# Antibody substitutions against a Thiothrix DUF3558 domain-containing protein

Target, the DUF3558 domain-containing protein from Thiothrix: MKKYNKIFATVFFLTLLPLSACGKGATEPQAEKASEIKPVDVCNLLTQVEVDSLFGKSVGAGKPDSAVPHVQGCIWPATGIPSFILQVLPAPASVHSSIDPGESYQVIDLEGLGDQAAVAIQQANPQYGTATGVAILGLAKGDYMVTLSPVRLDIQESSPQFELLKKLANNAVQKL

Starting Fv, with heavy (HC) and light (LC) chains each numbered sequentially: VH: EVQLVQSGPELKKPGASVKVSCKASGYNFYWGRMNWVRQAPGQGLEWMGWINTLSQDPTYADDFKGRFVFSLDTSVSTAYLQISSLKAEDTAVYYCEREGKNYNWGQGTLVTVSS VL: DIQVTQSPSSLSASVGDRVTITCITSTDIGNNLNWYQQKPGKVPKLLISGASTLQPGVPSRFSGSGSGTDFTLTISSLQPEDVATYYCLQHYSLPKTFGQGTKVEIK

Modelled complex:
């Protein structure tokens, strides 16, 4: 049964999360750190070698992306149609819930990766002309979540490329 | 809170073009698909197609292949519907609708095509 | 394309009445059917997803049932604020198809 993203949309409103964290009247360094997301050079969270390895070829530098409020990102390739997007968000209460795009996807929790991790898998649907593939990997650690969206890279959950994707997610979040 | 805010009403002559915008906020714009739905005056709802906001690949229902073009400006989390060579029968309210948990709808954009 | 036949096209009932709206699809769609409410001059609102899942904030007098090809939206006790046009939507395959709508009025 598919669940609606009402709670998830609230979690995505970062301004609500920091305000809620401060609502108890006591101020701690951890609460203030959690409510402030400093500028991050997202395109430098992964090396060019790492990104090229995911693509299986050289794709050049990424392009910074700030289209989504309170979300900092990087898109590869820098020109043309996006094929891979890395984003940095404040850590959500639930990674599973936060990355769930809705029907047509299955979200699976991943053990042993960061504080929480999950992957959204697009389900094959011949009626939609869609194939099974990894859509979004989310990994939270400390105050941050990174999301890796391998658009047009055709990464399967059982593939070496998915193992690489998980490694890259961990490498990126460790730099935060 | 998820919001889809569409551009205002349009009055056009036959043969002109129109571009309807749908600005998304309160969720990650790259996740999911954006549907477009038409409702002619006094008529029911009609699915026009969708665009994958990450891959930017559009899919059109057969009746909407040609003069109707879905596009995106991801830098401002905005989806667009462009209609060229407008006909009187294109007079309708056009909705954007986010595929997702809550199936959020824009407020609709009335496009009126008349001489 | 999957045809969706919604009935009745309109109905008039008294406050407190049980109201039943049906959708029949030309092929088996499992539970891939949503129900929407559109009040006069308003945007559509999702009431029920997956044939039977009531959305948050929707009054419990609304319910959905069915699977395969035959689906039903029920309003157990019609209220004045339920005056609207109701649509079902199949989303099993593309193109997604709406039923033609059922206009519900109070006598």
């Amino acid at each position: 049964m598919k669940k609606y993203n009402k709670i998830f949309a609230t979690v995505f409103f970062l301004t609500l999360l920091p305000l809620s964290a401060c609502g108890k009247g006591a101020t701690e360094p951890q609460a203030e750190k959690a409510s402030e997301i400093k500028p991050v050079d997202v395109c430098n969270l992964l090396t060019q070698v790492e990104v090229d390895s995911l693509f299986g070829k050289s794709v050049g530098a990424g392009k910074p992306d700030s289209a989504v409020p309170h979300v900092q990102g990087c898109i590869w390739p820098a020109t043309g149609i996006p094929s891979f997007i890395l984003q940095v968000l404040p850590a959500p209460a639930s990674v599973h819930s936060s990355i769930d795009p809705g029907e047509s996807y299955q979200v699976i929790d991943l053990e042993g990766l960061g504080d929480q991790a999950a992957v959204a898998i697009q389900q094959a649907n011949p009626q939609y002309g869609t194939a099974t593939g990894v859509a979004i990997l989310g990994l939270a650690k400390g105050d941050y979540m990174v999301t890796l969206s391998p658009v047009r890279l055709d990464i399967q959950e059982s593939s070496p490329q998915f193992e690489l994707l998980k490694k890259l997610a961990n490498n990126a979040v460790q730099k935060l | 809170e998820v919001q889809l805010v569409q551009s205002g009403p349009e009055l056009k002559k036959p043969g002109a073009s129109v571009k309807v915008s749908c600005k998304a906020s309160g969720y990650n714009f790259y996740w999911g698909r954006m549907n477009w739905v038409r409702q002619a005056p006094g008529q029911g709802l009609e699915w026009m197609g969708w665009i994958n906001t990450l891959s930017q690949d559009p899919t059109y229902a057969d009746d909407f292949k040609g003069r109707f073009v879905f596009s995106l400006d991801t830098s401002v989390s905005t989806a667009y519907l462009q209609i060229s060579s407008l006909k009187a029968e294109d007079t309708a309210v056009y909705y954007c609708e986010r595929e997702g948990k809550n199936y959020n709808w824009g407020q609709g954009t009335l496009v009126t095509v008349s001489s | 394309d999957i045809q969706v036949t919604q009935s009745p096209s309109s109905l008039s009932a008294s406050v407190g009445d049980r109201v039943t709206i049906t959708c029949i699809t030309s092929t088996d769609i499992g539970n891939n059917l949503n129900w929407y409410q559109q009040k006069p001059g308003k945007v559509p609102k999702l009431l029920i997803s997956g044939a039977s899942t009531l959305q948050p904030g929707v009054p419990s007098r609304f319910s959905g049932s069915g699977s395969g090809t035959d689906f039903t939206l029920t309003i157990s006790s019609l209220q004045p604020e339920d005056v609207a046009t109701y649509y079902c939507l199949q989303h099993y395959s593309l193109p997604k198809t709406f039923g033609q709508g059922t206009k519900v009025e109070i006598k």

All structures and binding effects described here were predicted, and none were measured.

## Round 1: HC W to F at position 31

Changing W to F at HC position 31, in CDR-H1, left predicted binding essentially unchanged. The smaller ring still packed against target I99, I136 and T147, trading S98 for P101, so either aromatic seemed to suit this largely nonpolar patch. The starting design remained the parent.

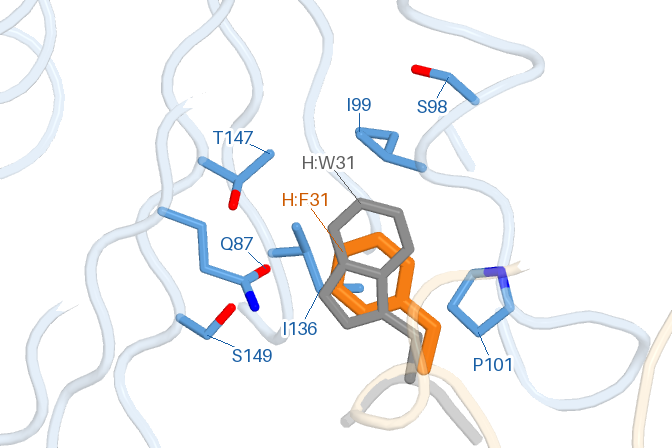
HC W to F at position 31 near target I99, I136 and T147, with the old side chain gray, the new one orange and target residues blue. Only one of the repeated predictions is pictured each time, with dashes for its possible hydrogen bonds; a bond that most other predictions lack is treated as absent in the text.

## Round 2: HC Y to P at position 30 and L to M at position 54

Y to P at HC position 30, with L to M at position 54 in CDR-H2, ranked lower. Y30 had hydrogen-bonded to target D65 and lain against V68 and I85, whereas proline, which has no donor, reached only I136. The pose shifted, and M54 met target Y105 and A135 instead of I85 and V151. Neither substitution was kept.

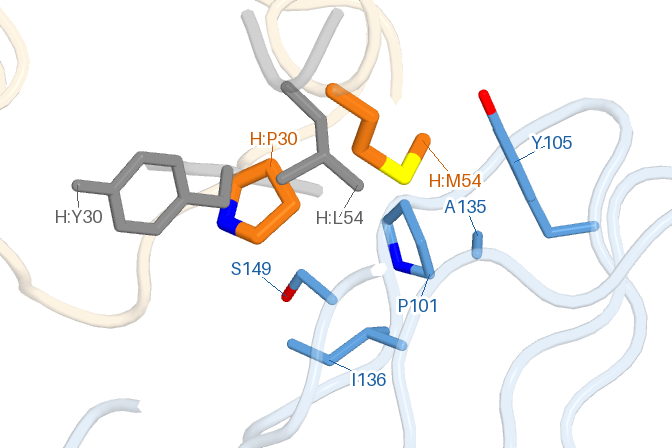
HC Y to P at position 30 and L to M at position 54 near target Y105, A135 and I136, with the old binder overlaid on the new pose.

## Round 3: HC N to Y at position 28

Substituting N to Y at HC position 28, in CDR-H1, was computed to be unfavorable. The amide's hydrogen bond to target Q87 gave way to ring contacts with F13 and V71. The binder moved and HC W31 lost target I99, suggesting that the bulkier residue displaced the loop. N28 stayed.

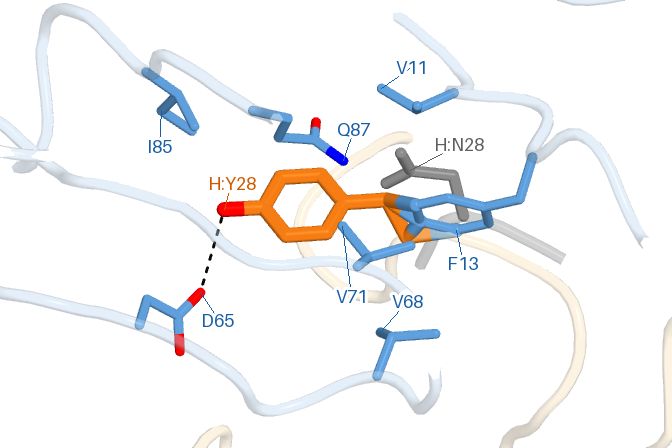
HC N to Y at position 28 among target F13, V71 and Q87.

## Round 4: LC H to K at position 91

With H to K at LC position 91, in CDR-L3, predicted binding improved. A hydrogen bond to target E103 became a salt bridge, and the backbone bond to target Y128 survived. HC E99 also no longer sat close to the like-charged E103. Better charge pairing probably explained the gain, and this design became the parent.

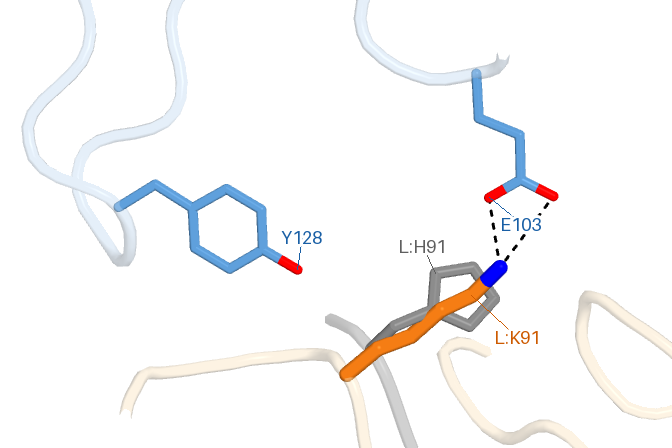
LC H to K at position 91 beside target E103 and Y128.

## Round 5: HC T to G at position 53 and E to D at position 99

T to G at HC position 53 (CDR-H2) and E to D at position 99 (CDR-H3) together came out ahead in the prediction. Neither site made much target contact before or after. Nearby, however, HC G100 gained a backbone hydrogen bond with target E103, while HC K101 bonded to the backbone of target D100 and packed against G102. CDR-H3 may have settled closer, though neither substitution could be credited alone. Both were carried forward.

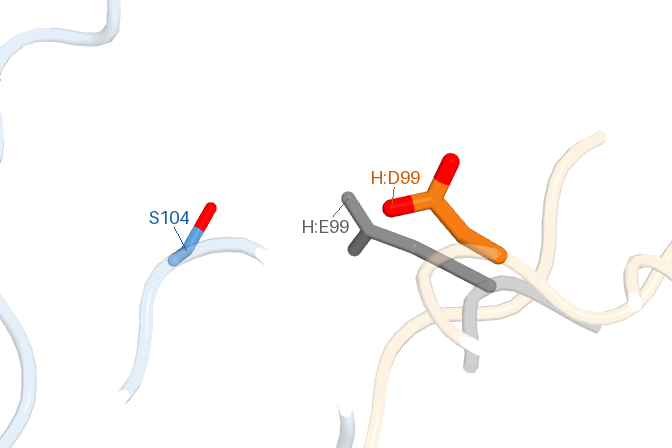
HC E to D at position 99 near target S104.

## Round 6: HC G to A at position 100 and LC K to F at position 91

Pairing G to A at HC position 100 with K to F at LC position 91 reduced predicted binding. A100 lacked glycine's backbone bond to target E103, and uncharged F91 kept the bond to target Y128 but lost the salt bridge. HC R33 paired with E103 instead, but HC D99 also came near that acid, a likely repulsion. The parent stood.

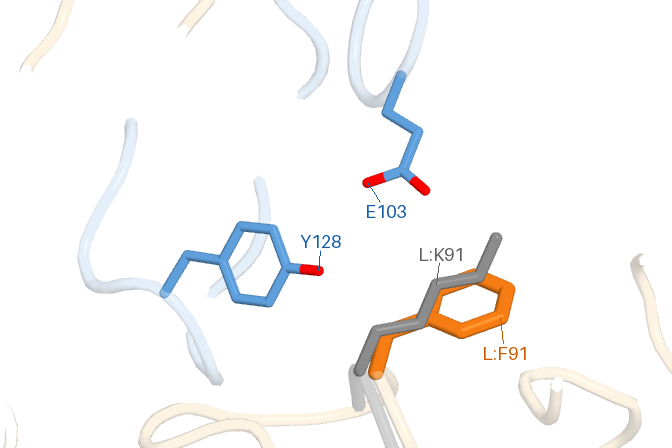
LC K to F at position 91 beside target E103 and Y128.

## Round 7: HC Y to K at position 30 and W to F at position 31

The design with Y to K at HC position 30 and W to F at position 31 was expected to be a stronger binder. K30 turned the hydrogen bond with target D65 into a salt bridge and still packed on I85, while F31 retained tryptophan's contacts. HC L54 moved from target V151 to I136 and S149, and HC framework residue S75 gained a backbone bond with target V68. Since F31 had been neutral in round 1, lysine was the likelier contributor, although it was never tested alone. This became the parent.

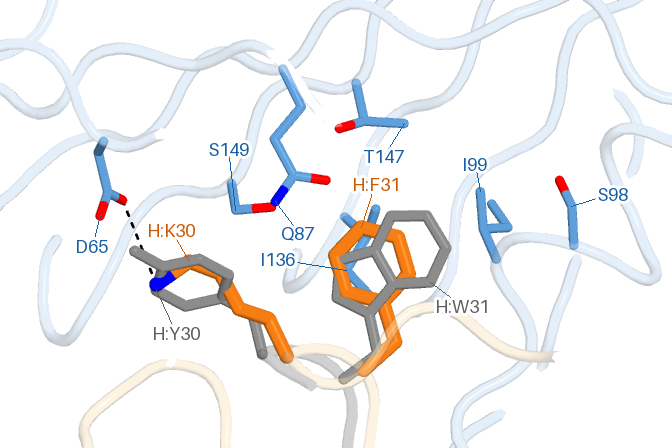
HC Y to K at position 30 and W to F at position 31 near target D65, I99, I136 and T147.

## Round 8: HC G to D at position 32 and LC L to F at position 94

G to D at HC position 32, combined with L to F at LC position 94, ranked far lower. In the parent, G32 had grazed target P101 and L94 had rested on target Y128. The variant had no reliable pose, so contacts could not explain the drop. It was discarded.

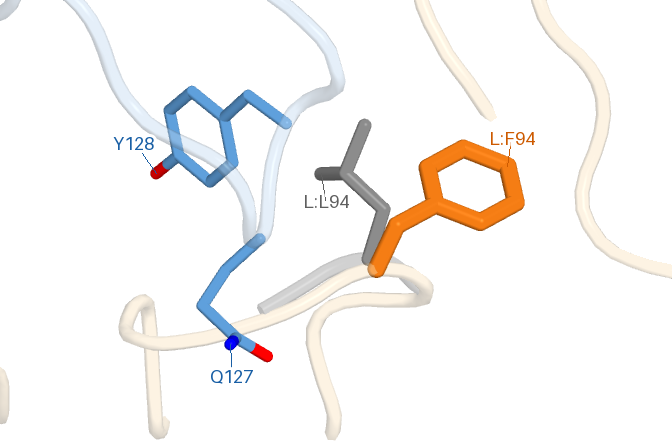
LC L to F at position 94 near target Q127 and Y128, with the variant overlaid on the parent's pose.

## Round 9: HC G to Y at position 100 and LC K to R at position 96

Predicted binding fell sharply with G to Y at HC position 100 and K to R at LC position 96. Both sites had been marginal contacts; now tyrosine packed on target P101 and arginine hydrogen-bonded to target Y128. Yet the pose shifted, costing the HC S75 backbone bond and the packing of HC Y103 on target E103. The added bulk may have fitted poorly, and both were dropped.

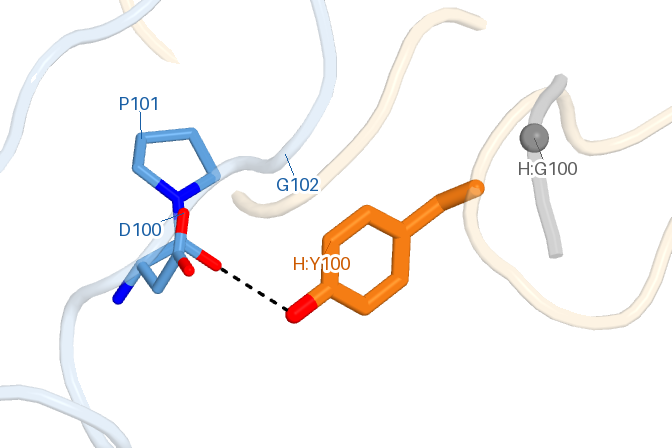
HC G to Y at position 100 near target D100, P101 and G102, with the old binder overlaid on the new pose.

## Round 10: HC L to N at position 54

L to N at HC position 54 was computed to be strongly unfavorable. Leucine had packed against target I136 and S149, whereas asparagine only brushed the surrounding surface, and the HC S75 backbone bond disappeared. A short polar amide was probably a poor match for this mostly nonpolar site. L54 was retained.

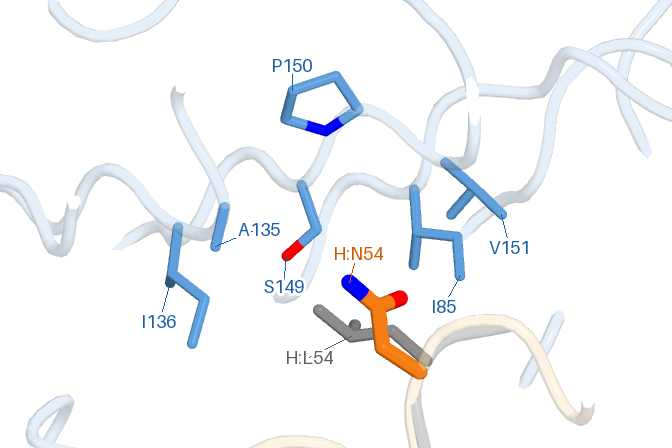
HC L to N at position 54 among target A135, I136, S149 and V151.

## Round 11: HC R to E at position 33 and S to L at position 55

R to E at HC position 33, with S to L at position 55, came out far behind in the prediction. Position 33 made only light contact either way, though the charge reversal may have suited the acidic target loop nearby poorly. L55 added packing on target V151 and R152, but HC K30 lost target I85 and HC L54 lost I136. The parent was kept.

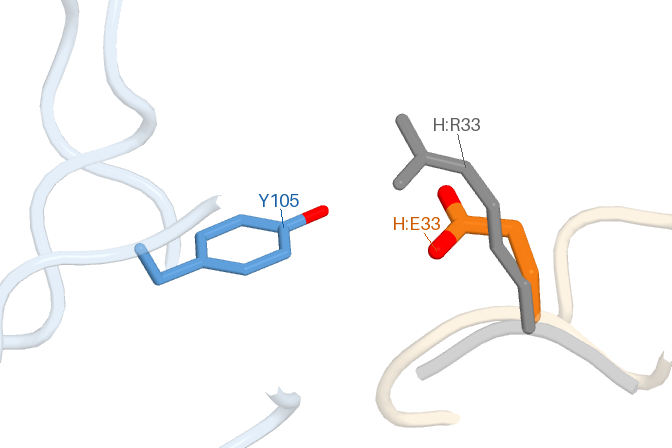
HC R to E at position 33 near target Y105, with the old binder overlaid on the new pose.

## Round 12: HC K to N at position 30 and N to F at position 52

A much weaker binder was expected from K to N at HC position 30 plus N to F at position 52. Shorter, neutral N30 gave up the salt bridge to target D65 and the packing on I85. F52, like the asparagine before it, hardly reached target Y105. The pose shifted and HC F31 and L54 both lost contacts. Neither substitution went forward.

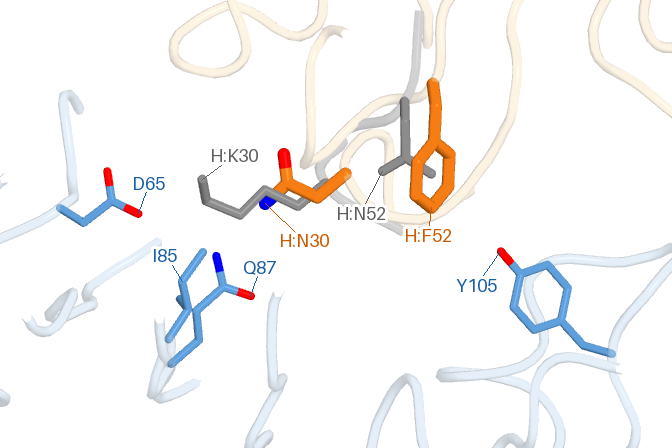
HC K to N at position 30 and N to F at position 52 near target D65, I85, Q87 and Y105.

## Round 13: HC F to W at position 31 and LC Y to W at position 92

F to W at HC position 31 and Y to W at LC position 92 ranked much lower together. W31 added target S98 to its contacts, and W92 stayed on target Q127. However, the binder shifted, losing packing at HC K30 and L54 and the HC S75 backbone bond. Tryptophan at 31 had been tolerated earlier, so the cause could have been W92 or the changed surroundings. The parent remained.

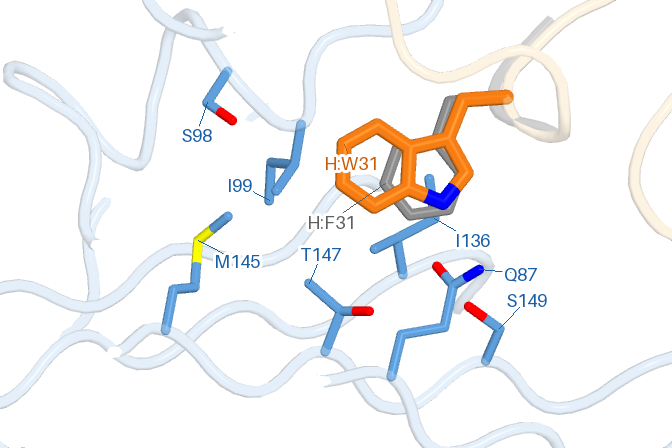
HC F to W at position 31 near target S98, I99, I136 and T147.

## Round 14: LC L to Q at position 94

Predicted binding was greatly reduced by L to Q at LC position 94. Glutamine still lay against target Y128, and HC K30 lost its packing on target I85. Leucine may have suited the aromatic ring better, but these small contact changes did not explain the size of the drop. L94 stayed.

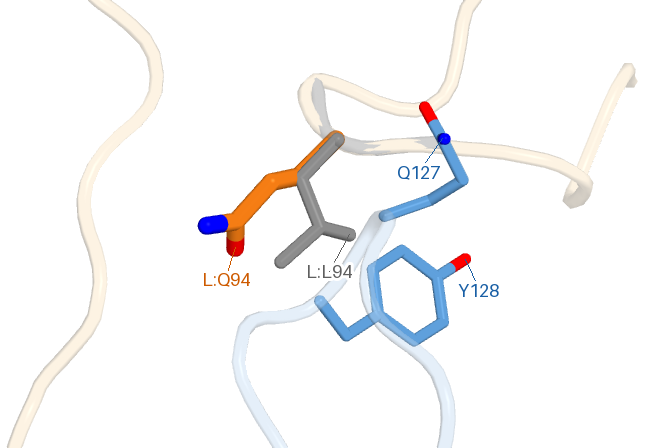
LC L to Q at position 94 near target Q127 and Y128, with the old binder overlaid on the new pose.

## The final design and what the predictions favored

The round 7 design was the best overall, with a confidently modelled interface and predicted binding far above the start. It carried HC K30, F31, G53 and D99, and LC K91.

Final sequence: VH: EVQLVQSGPELKKPGASVKVSCKASGYNFKFGRMNWVRQAPGQGLEWMGWINGLSQDPTYADDFKGRFVFSLDTSVSTAYLQISSLKAEDTAVYYCERDGKNYNWGQGTLVTVSS VL: DIQVTQSPSSLSASVGDRVTITCITSTDIGNNLNWYQQKPGKVPKLLISGASTLQPGVPSRFSGSGSGTDFTLTISSLQPEDVATYYCLQKYSLPKTFGQGTKVEIK

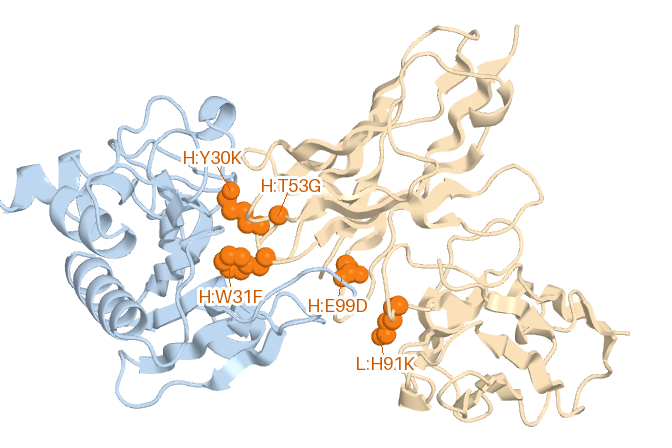
The final complex, with the target pale blue, the binder pale orange and side chains that differ from the start as orange spheres.

The predictions favored lysines facing two target acids: HC K30 at D65 and LC K91 at E103. Between them, they favored an aromatic at HC 31 against target I99, I136 and T147, and leucine at HC 54 against I136 and S149. Leucine was also preferred at LC 94, on target Y128, and a small hydrogen-bonding amide at HC 28, facing target Q87. HC W50 on target Y128, HC D57 paired with target R152 and HC Y103 on target E103 also carried the interface, but were never varied.

The predictions argued against polar replacements for either leucine and a bulky ring at HC 28. Removing either lysine or enlarging HC G100 also looked unfavorable, though these were tested only alongside other substitutions. New local contacts did not pay off in any round where the pose shifted.